Researcher: Which surface of the target does this nanobody cover?

Modeller: The target is a bacterial adenylyl-sulfate kinase. The binder covers a patch formed by the end of a helix, the loop and strand after it, a second loop, and the C-terminal helix and tail. All structures and effects on binding here are computed, so they are presumably reasonable guesses, but none is measured.

Researcher: Here are the sequences, with the nanobody numbered sequentially along its chain.

Target: MSAQEGFALWLTGIPASGKSSITRELVKQLHARHVSVVVLESDEMRKILTPAPTYSDEERSQFYRALVLIGALIIRNGVNVIFDATANKRAYRDQARQTINKFVEAYVICPQDICIQRDPKGIYAQAALKIATNVPGSQAAYEPPVNPELTLDGQALPSLEAARIVDNLKQLLYI

Starting binder: QVQLVESGGGLVQPGRSLRLSCAASGYIFSLRSMAWYRQAPGKQRELVASITKKGTPNYADSVKGRFTISRDNGKNTVYLQMNSLKPEDTAVYYCNVAGTNYWGQGTQVTVSS

Folding the sequences together gives this model.
Amino acid sequence: MSAQEGFALWLTGIPASGKSSITRELVKQLHARHVSVVVLESDEMRKILTPAPTYSDEERSQFYRALVLIGALIIRNGVNVIFDATANKRAYRDQARQTINKFVEAYVICPQDICIQRDPKGIYAQAALKIATNVPGSQAAYEPPVNPELTLDGQALPSLEAARIVDNLKQLLYI
Amino acid sequence: QVQLVESGGGLVQPGRSLRLSCAASGYIFSLRSMAWYRQAPGKQRELVASITKKGTPNYADSVKGRFTISRDNGKNTVYLQMNSLKPEDTAVYYCNVAGTNYWGQGTQVTVSS
């Protein structure tokens, strides 16, 4: 049984900020260093945990409590975790920081107008349609981290931003 | 805003001890890992020691067995006990919120006969 717990990295930022592109490159770079990670991506996890999502505050709170618990269990067994999730409220990400000893929060910054242009999952288009048709369930407000370990450029090359994360993990002696 | 204020530096003879303190404010200290770095003239800043929020320390090879990092979450303070000081330990010592770009202004440690 490992005496060392794993680390957690939380990638946060508004939708379409570049989190998933950076995550893919980061996994490649960590694997090249023989560092095993599990990615907990919120869209994939919702398919199981909230298959008929309402996106209410209560549902989101419960979802992120579950996500953090799953991540913490993996970490306590010596495996590293990447949370690839906006997690719009700061409290959701702070719960992970409180629970997990080796925790890094990386804030991916991208101007909202650029994210709206990208919109690869149609999230902004759907939110605009709901507002224009007065449908309840508009996009919830995003609360940026106050003191993240890293601030990343969502418009930069994902491989370079992933390298910045690797360097940070090395400086913290988590890898 | 995040503030880190180092103290306890000075001029000491080889073989003596110093204790550095870093008073922190402007963030939730108990939830963050902390580190001490040092920078000698003409050299790059290097990690000396780090401590997780749960108190697990780590040390650079050059200081293992001589330096001890500790923290007091009740006082929002991280410490570096430096024993058996050598001239090679002469540097400005910086407190850092680990993994971030939040740094103190530094405290000078000079080890000289």
């Amino acid at each position: 049984m490992s005496a060392q717990e794993g680390f957690a990295l939380w990638l946060t930022g508004i939708p379409a900020s570049g989190k998933s592109s950076i995550t893919r490159e980061l996994v490649k770079q960590l694997h090249a260093r023989h560092v095993s990670v599990v990615v907990l991506e919120s869209d994939e996890m919702r398919k199981i945990l909230t298959p008929a999502p309402t996106y209410s505050d209560e549902e989101r709170s419960q979802f992120y409590r579950a996500l953090v618990l799953i991540g913490a269990l993996i970490i306590r067994n010596g495996v590293n975790v990447i949370f690839d999730a906006t997690a719009n409220k700061r409290a959701y990400r702070d719960q992970a920081r409180q629970t997990i000893n080796k925790f890094v929060e990386a804030y991916v910054i991208c101007p909202q107008d650029i994210c709206i242009q990208r919109d690869p999952k149609g999230i902004y288009a759907q939110a605009a349609l709901k507002i224009a048709t007065n449908v309840p369930g508009s996009q919830a407000a995003y609360e940026p981290p106050v003191n993240p370990e890293l601030t990343l450029d969502g418009q930069a090359l994902p491989s370079l931003e992933a390298a910045r994360i690797v360097d940070n993990l090395k400086q913290l002696l988590y890898i | 805003q995040v503030q880190l204020v180092e103290s306890g530096g000075g001029l000491v003879q080889p073989g003596r001890s110093l204790r550095l303190s870093c008073a922190a404010s402007g963030y939730i200290f108990s939830l963050r890992s902390m580190a001490w770095y040092r920078q000698a003239p003409g050299k790059q800043r290097e990690l000396v020691a780090s401590i997780t929020k749960k108190g697990t320390p780590n040390y650079a090879d050059s200081v293992k067995g001589r330096f001890t990092i500790s923290r007091d979450n009740g006082k929002n303070t991280v410490y570096l006990q430096m024993n058996s000081l050598k001239p090679e330990d002469t540097a400005v010592y910086y407190c850092n919120v680990a993994g971030t770009n939040y740094w103190g202004q530094g405290t000078q440690v000079t080890v000289s006969s």

The binder's Asn58, in CDR2, rests against Leu173 in the target's tail. If I introduce Asn58Ala, does binding go down?

Modeller: No, predicted binding holds steady, and the starting design remains the incumbent. Alanine still reaches Leu173, and the binder's Lys53 adds a hydrogen bond to the target's Asn101 backbone. The amide at position 58 seems dispensable.

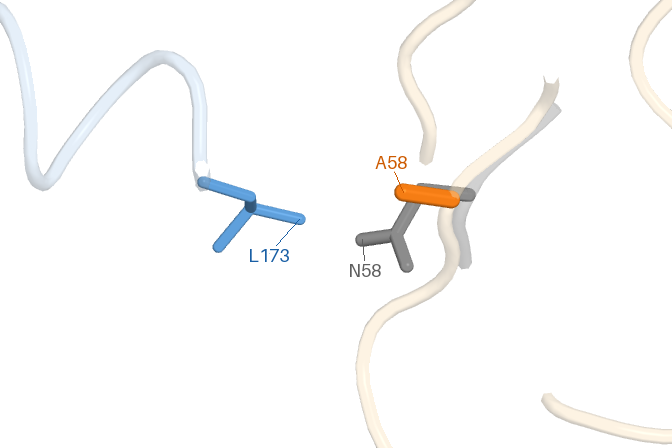
Asn58Ala beside Leu173, with the old side chain gray, the new one orange and target residues blue. Here and below, any dashes link polar atoms that lie close in one sampled model; the description keeps to bonds found in a majority of the models.

Researcher: Tyr27 in CDR1 only grazes the target's Asn147. Would you expect Tyr27Glu to destabilise the complex?

Modeller: Yes, the complex is likely destabilised, and the variant has no reliable pose. So faint a contact hardly explains that. The ring may help shape CDR1.

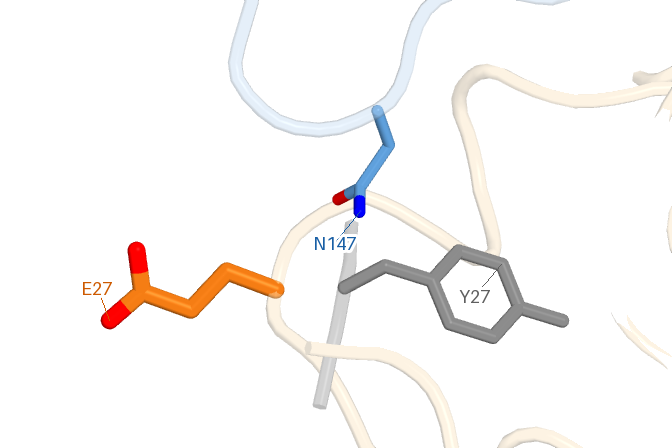
Tyr27Glu near the target's Asn147, with the variant overlaid on the earlier pose.

Researcher: Gly99 in CDR3 hydrogen bonds through its backbone to Asn168 in the target's last helix. Any binding benefit from Gly99Asn?

Modeller: None. It's a large predicted liability, with no dependable placement of the binder. Asparagine may sacrifice glycine's backbone freedom without fitting well enough to compensate.

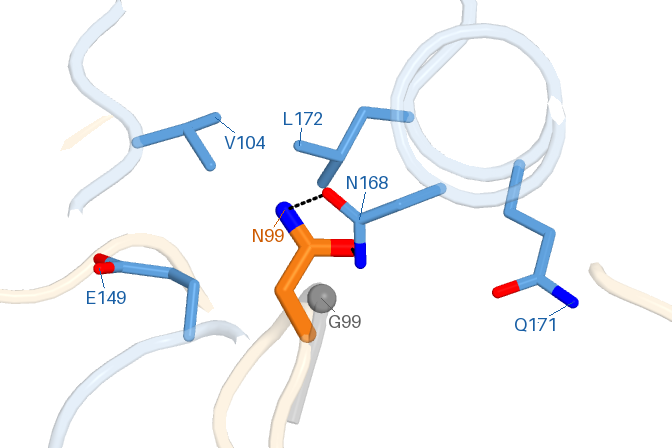
Gly99Asn with the target's Val104, Glu149, Asn168, Gln171 and Leu172.

Researcher: If the binder carried Gly99Leu at that same contact with Asn168, would its binding get stronger?

Modeller: No, it is predicted to weaken instead. Leucine meets the target's Val104, Glu149, Asn168 and Leu172, and Lys53 gains the bond to Asn101. However, the backbone bond to Asn168 goes, as does the contact between the binder's Thr100 and Glu149. The new packing apparently doesn't repay those losses.

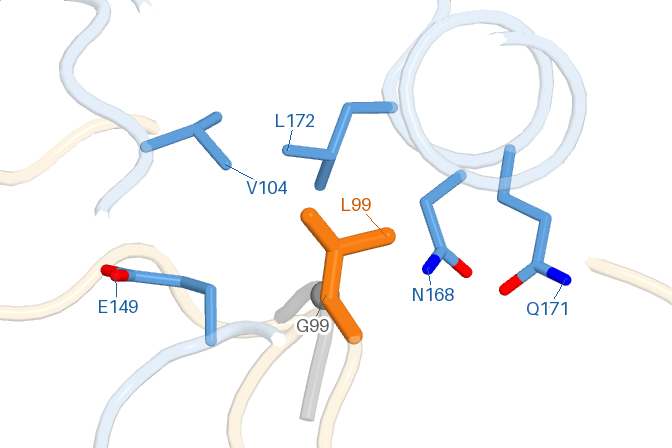
Gly99Leu with the target's Val104, Glu149, Asn168, Gln171 and Leu172.

Researcher: Gly99Ala adds just a methyl group beside Asn168. Gain, loss or no change?

Modeller: A predicted loss, with an uncertain pose. A methyl probably restricts the loop while burying little surface. Glycine stays in the incumbent.

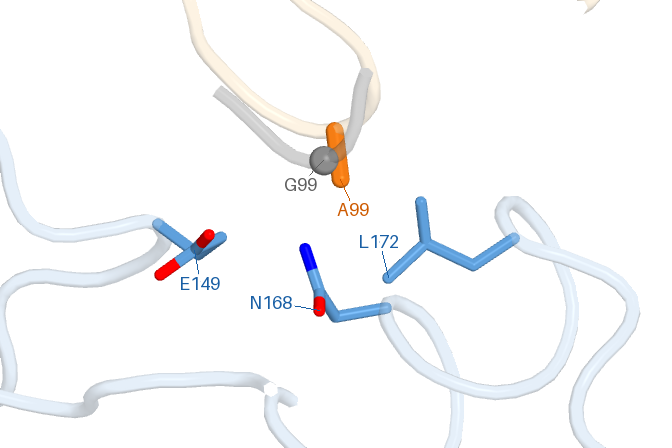
Gly99Ala with the target's Glu149, Asn168 and Leu172.

Researcher: Arg32 in CDR1 forms a salt bridge with the target's Glu149 and a hydrogen bond to the Asn147 backbone. It lies against Asn147 and the like-charged Arg97. If I introduce Arg32Asp, does binding go down?

Modeller: Yes, predicted binding drops sharply, and no convincing pose emerges. Aspartate is probably too short to keep those contacts, and it would bring negative charge toward Glu149.

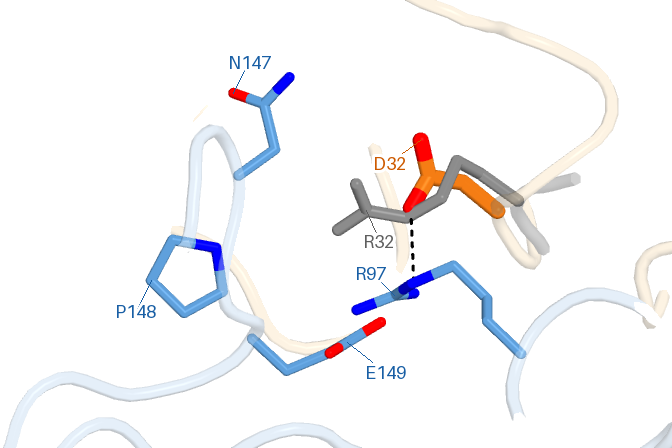
Arg32Asp with the target's Arg97, Asn147, Pro148 and Glu149.

Researcher: Take Ile28Thr, Arg32Tyr and Gly99Phe together. Ile28 in CDR1 has no consistent target contact, while Arg32 and Gly99 make those already described. Would you expect this set to destabilise the complex?

Modeller: No, the complex is likely stabilised, and this variant becomes the incumbent. Thr28 makes no lasting contact either. Tyr32 keeps the bond to Asn147 and lies against Arg97, Asn147 and Glu149, giving up both the salt bridge and the like-charge pairing. Phe99 fills a pocket lined by the target's Val104, Glu149, Leu150, Asn168, Leu169, Leu172 and Tyr174.

Elsewhere on the binder, Leu31 reaches Arg97, Leu47 reaches Leu172 and Ser33 bonds to Tyr174, while Tyr102 loses its packing against Asn147. Burying a ring in that largely hydrophobic pocket plausibly helps, but no single swap can be credited.

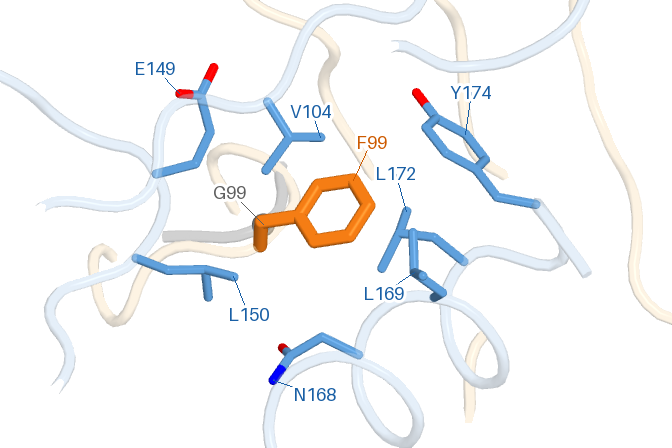
Gly99Phe with the target's Val104, Glu149, Leu150, Asn168, Leu169, Leu172 and Tyr174.

Researcher: Ser50 in CDR2 just brushes the target's Leu172. Any binding benefit from Ser50Thr?

Modeller: None. It's a severe liability in the prediction, leaving the binding pose unresolved. The contacts don't say why, though there may be no room for a branched side chain.

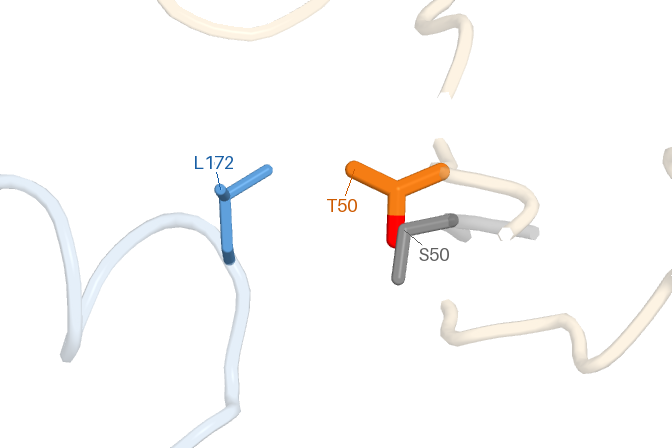
Ser50Thr beside the target's Leu172.

Researcher: The binder's Phe99 occupies the pocket between the target's Val104 and Tyr174. If it carried Phe99Trp, would binding get stronger?

Modeller: Yes, it is expected to get stronger, making this the incumbent. Tryptophan touches the same residues, and its larger ring probably fills the space better. The binder's framework Tyr37 also gains packing and a hydrogen bond with the target's Gln171, while Ser33 loses its bond to Tyr174.

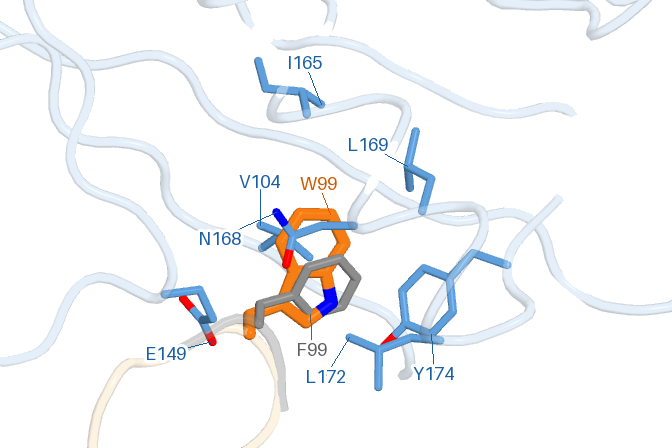
Phe99Trp with the target's Val104, Glu149, Ile165, Asn168, Leu169, Leu172 and Tyr174.

Researcher: Back to the binder's Tyr27, lightly touching Asn147. Gain, loss or no change from Tyr27Lys?

Modeller: A large predicted loss, without a trustworthy pose. Both charges have now fared poorly here, which suggests that the missing ring matters more than the sign of the charge.

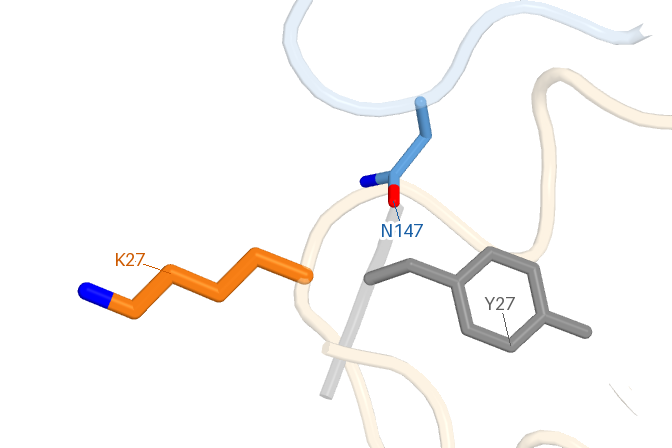
Tyr27Lys near the target's Asn147, with the variant overlaid on the earlier pose.

Researcher: Lys53 in CDR2 hydrogen bonds to the backbone of the target's Arg97 and Ile100 and leans on Asn101. If I introduce Lys53Val, does binding go down?

Modeller: Yes, computed binding drops steeply, and the binder has no assured position. Lysine's amine probably caps exposed carbonyls where the target's helix ends. Valine has neither the reach nor a side-chain donor.

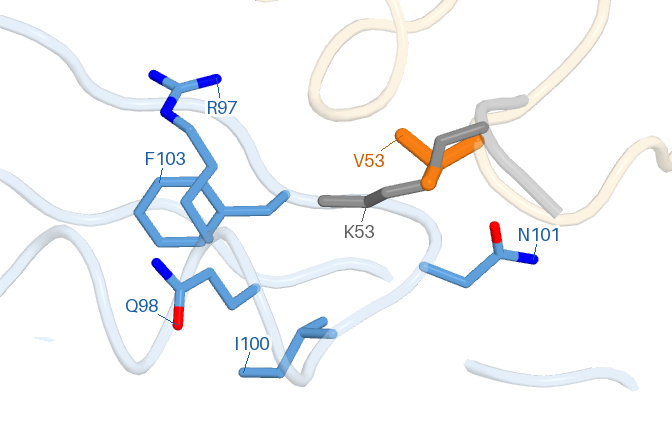
Lys53Val with the target's Arg97, Gln98, Ile100, Asn101 and Phe103.

Researcher: The binder's Trp99 spans the pocket, including Leu150 and Leu169. Would you expect Trp99His to destabilise the complex?

Modeller: No, stability likely stays about the same, and the incumbent keeps tryptophan. Histidine leaves Leu150 and Leu169, but its side chain hydrogen bonds to Asn168 and Tyr174, and the backbone bond to Asn168 returns. The binder also loses the Tyr37 bond to Gln171 and the Thr52 contact with the target's Lys102. Polar bonds at the rim seem to offset shallower packing.

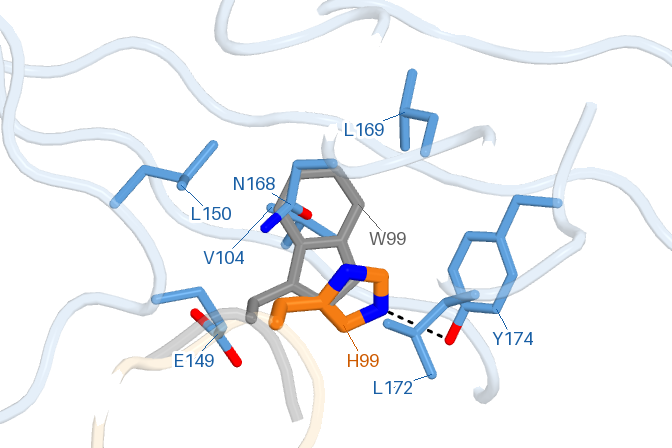
Trp99His with the target's Val104, Glu149, Leu150, Asn168, Leu169, Leu172 and Tyr174.

Researcher: Any binding benefit from Tyr27Arg, again replacing the ring that skims the target's Asn147?

Modeller: None. It's a major predicted liability, and the pose is again in doubt. Arginine's flat, charged tip seems no substitute for whatever support tyrosine gives the loop.

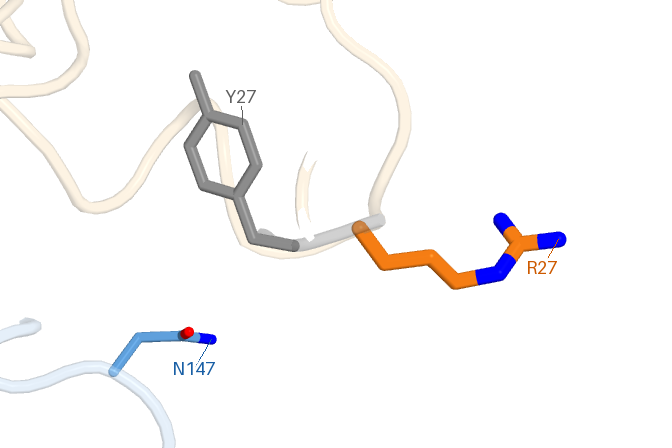
Tyr27Arg near the target's Asn147, with the variant overlaid on the earlier pose.

Researcher: Leu31 in CDR1 sits against the target's Arg97 and Gln98. If the binder carried Leu31Gln, would binding get stronger?

Modeller: Yes, modelled binding gets stronger, and this is the new incumbent. Glutamine touches the same residues without a new hydrogen bond, so the contacts don't explain the gain. An amide may simply suit these polar neighbours better.

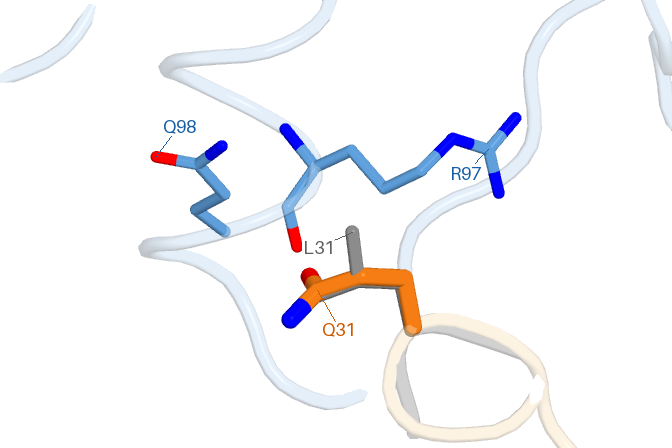
Leu31Gln with the target's Arg97 and Gln98.

Researcher: With Gln31 in place, Tyr27 still only grazes Asn147. Gain, loss or no change from Tyr27Lys in this background?

Modeller: Again a large predicted loss. Lys27 has no stable contact with the target, and the binder's Tyr102 loses its hydrogen bond to Asn147. Tyr27 may therefore act indirectly, by positioning its neighbours.

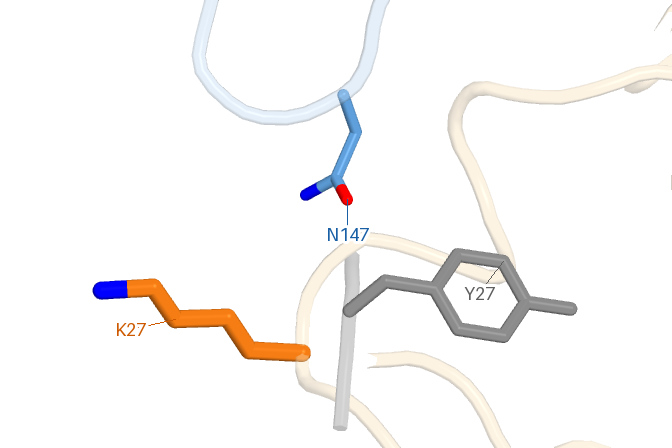
Tyr27Lys near the target's Asn147.

Researcher: Thr100 in CDR3 rests on the target's Glu149. If I introduce Thr100Gln, does binding go down?

Modeller: Yes, it drops heavily in the prediction. Glutamine only skims the target's Glu149, Leu150 and Thr151. Ser33 regains its bond to Tyr174, but Trp99 loses its packing with Val104, Tyr37 with Gln171, and Leu47 with Leu172. The longer side chain seems to shift the binder out of its seat.

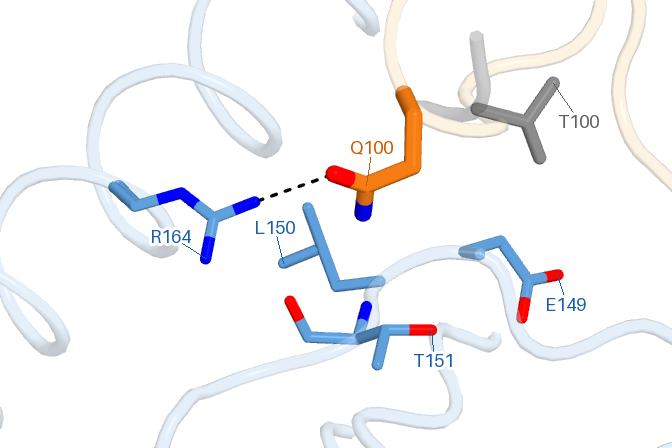
Thr100Gln with the target's Glu149, Leu150, Thr151 and Arg164, with the old binder overlaid on the new pose.

Researcher: Consider Gly26Ser, Ser50Ile and Tyr102Ser together. Gly26 in CDR1 is just within reach of Asn147, Ser50 brushes Leu172, and Tyr102 in CDR3 both touches and hydrogen bonds to Asn147. Would you expect these swaps to destabilise the complex?

Modeller: Yes, it is likely destabilised a great deal, with no credible pose. Isoleucine branches as threonine does and may crowd position 50, while Ser102 probably cannot reach Asn147. The blame can't be divided among the three.

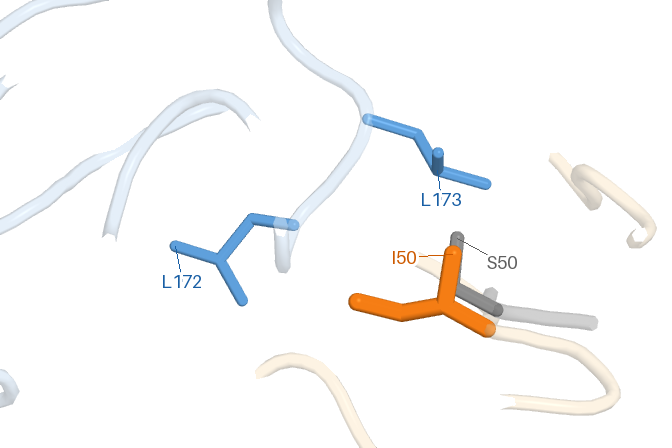
Ser50Ile with the target's Leu172 and Leu173.

Researcher: Ser33 in CDR1 makes only glancing contact with the target's Asn101 and Tyr174. Any binding benefit from Ser33Glu?

Modeller: Yes, a predicted benefit, and the swap is kept. Glutamate lies against Tyr174 and hydrogen bonds to it. Its extra length probably secures a bond that serine makes only in some variants.

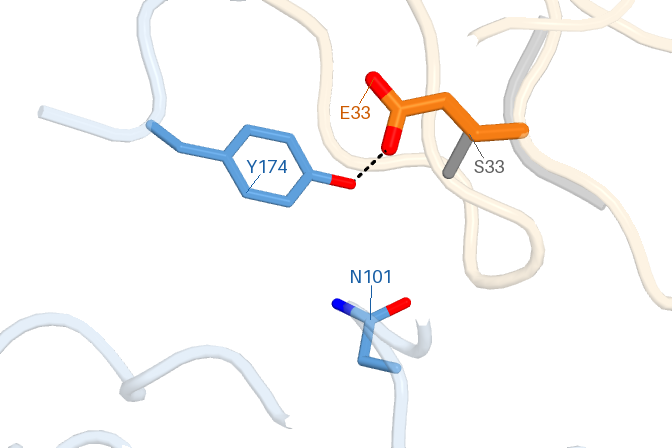
Ser33Glu with the target's Asn101 and Tyr174.

Researcher: Which design comes out best overall?

Modeller: That last variant, carrying Ile28Thr, Leu31Gln, Arg32Tyr, Ser33Glu and Gly99Trp. It is predicted to bind far better than the start, with a confidently modelled interface.

Final binder: QVQLVESGGGLVQPGRSLRLSCAASGYTFSQYEMAWYRQAPGKQRELVASITKKGTPNYADSVKGRFTISRDNGKNTVYLQMNSLKPEDTAVYYCNVAWTNYWGQGTQVTVSS

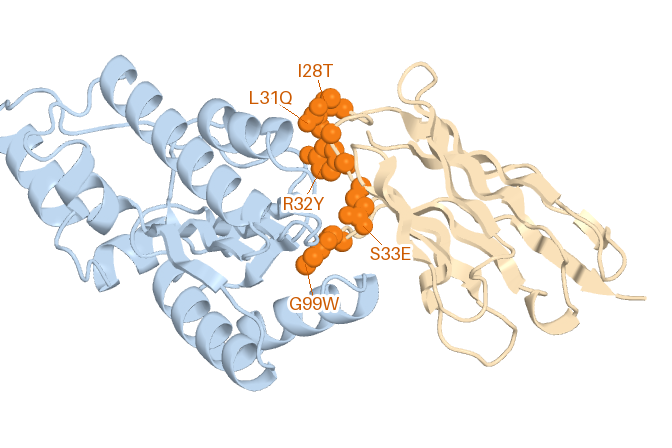
The final complex, with the target pale blue, the binder pale orange and the side chains that differ from the start as orange spheres.

Researcher: So what does this target want from a binder?

Modeller: The predictions favor an aromatic ring at binder position 99, in the pocket around the target's Val104, Leu169, Leu172 and Tyr174. Tryptophan does better than phenylalanine, and histidine about matches tryptophan. Alanine, leucine and asparagine fall below glycine, though only the starting background carries them.

Around that pocket, they favor polar partners: Gln31 beside the target's Arg97 and Gln98, Glu33 bonding to Tyr174, and Lys53 reaching the backbone at the helix end. The binder's Tyr32 and Tyr102 hold Asn147, although neither is varied alone, and Tyr37 and Leu47 cover the target's C-terminal end. Position 58 tolerates alanine.

They disfavor charge in place of Tyr27, aspartate at 32, valine at 53, branching at 50 and the longer glutamine at 100. Tyr27 and Ser50 hardly touch the target, yet the predictions favor keeping both.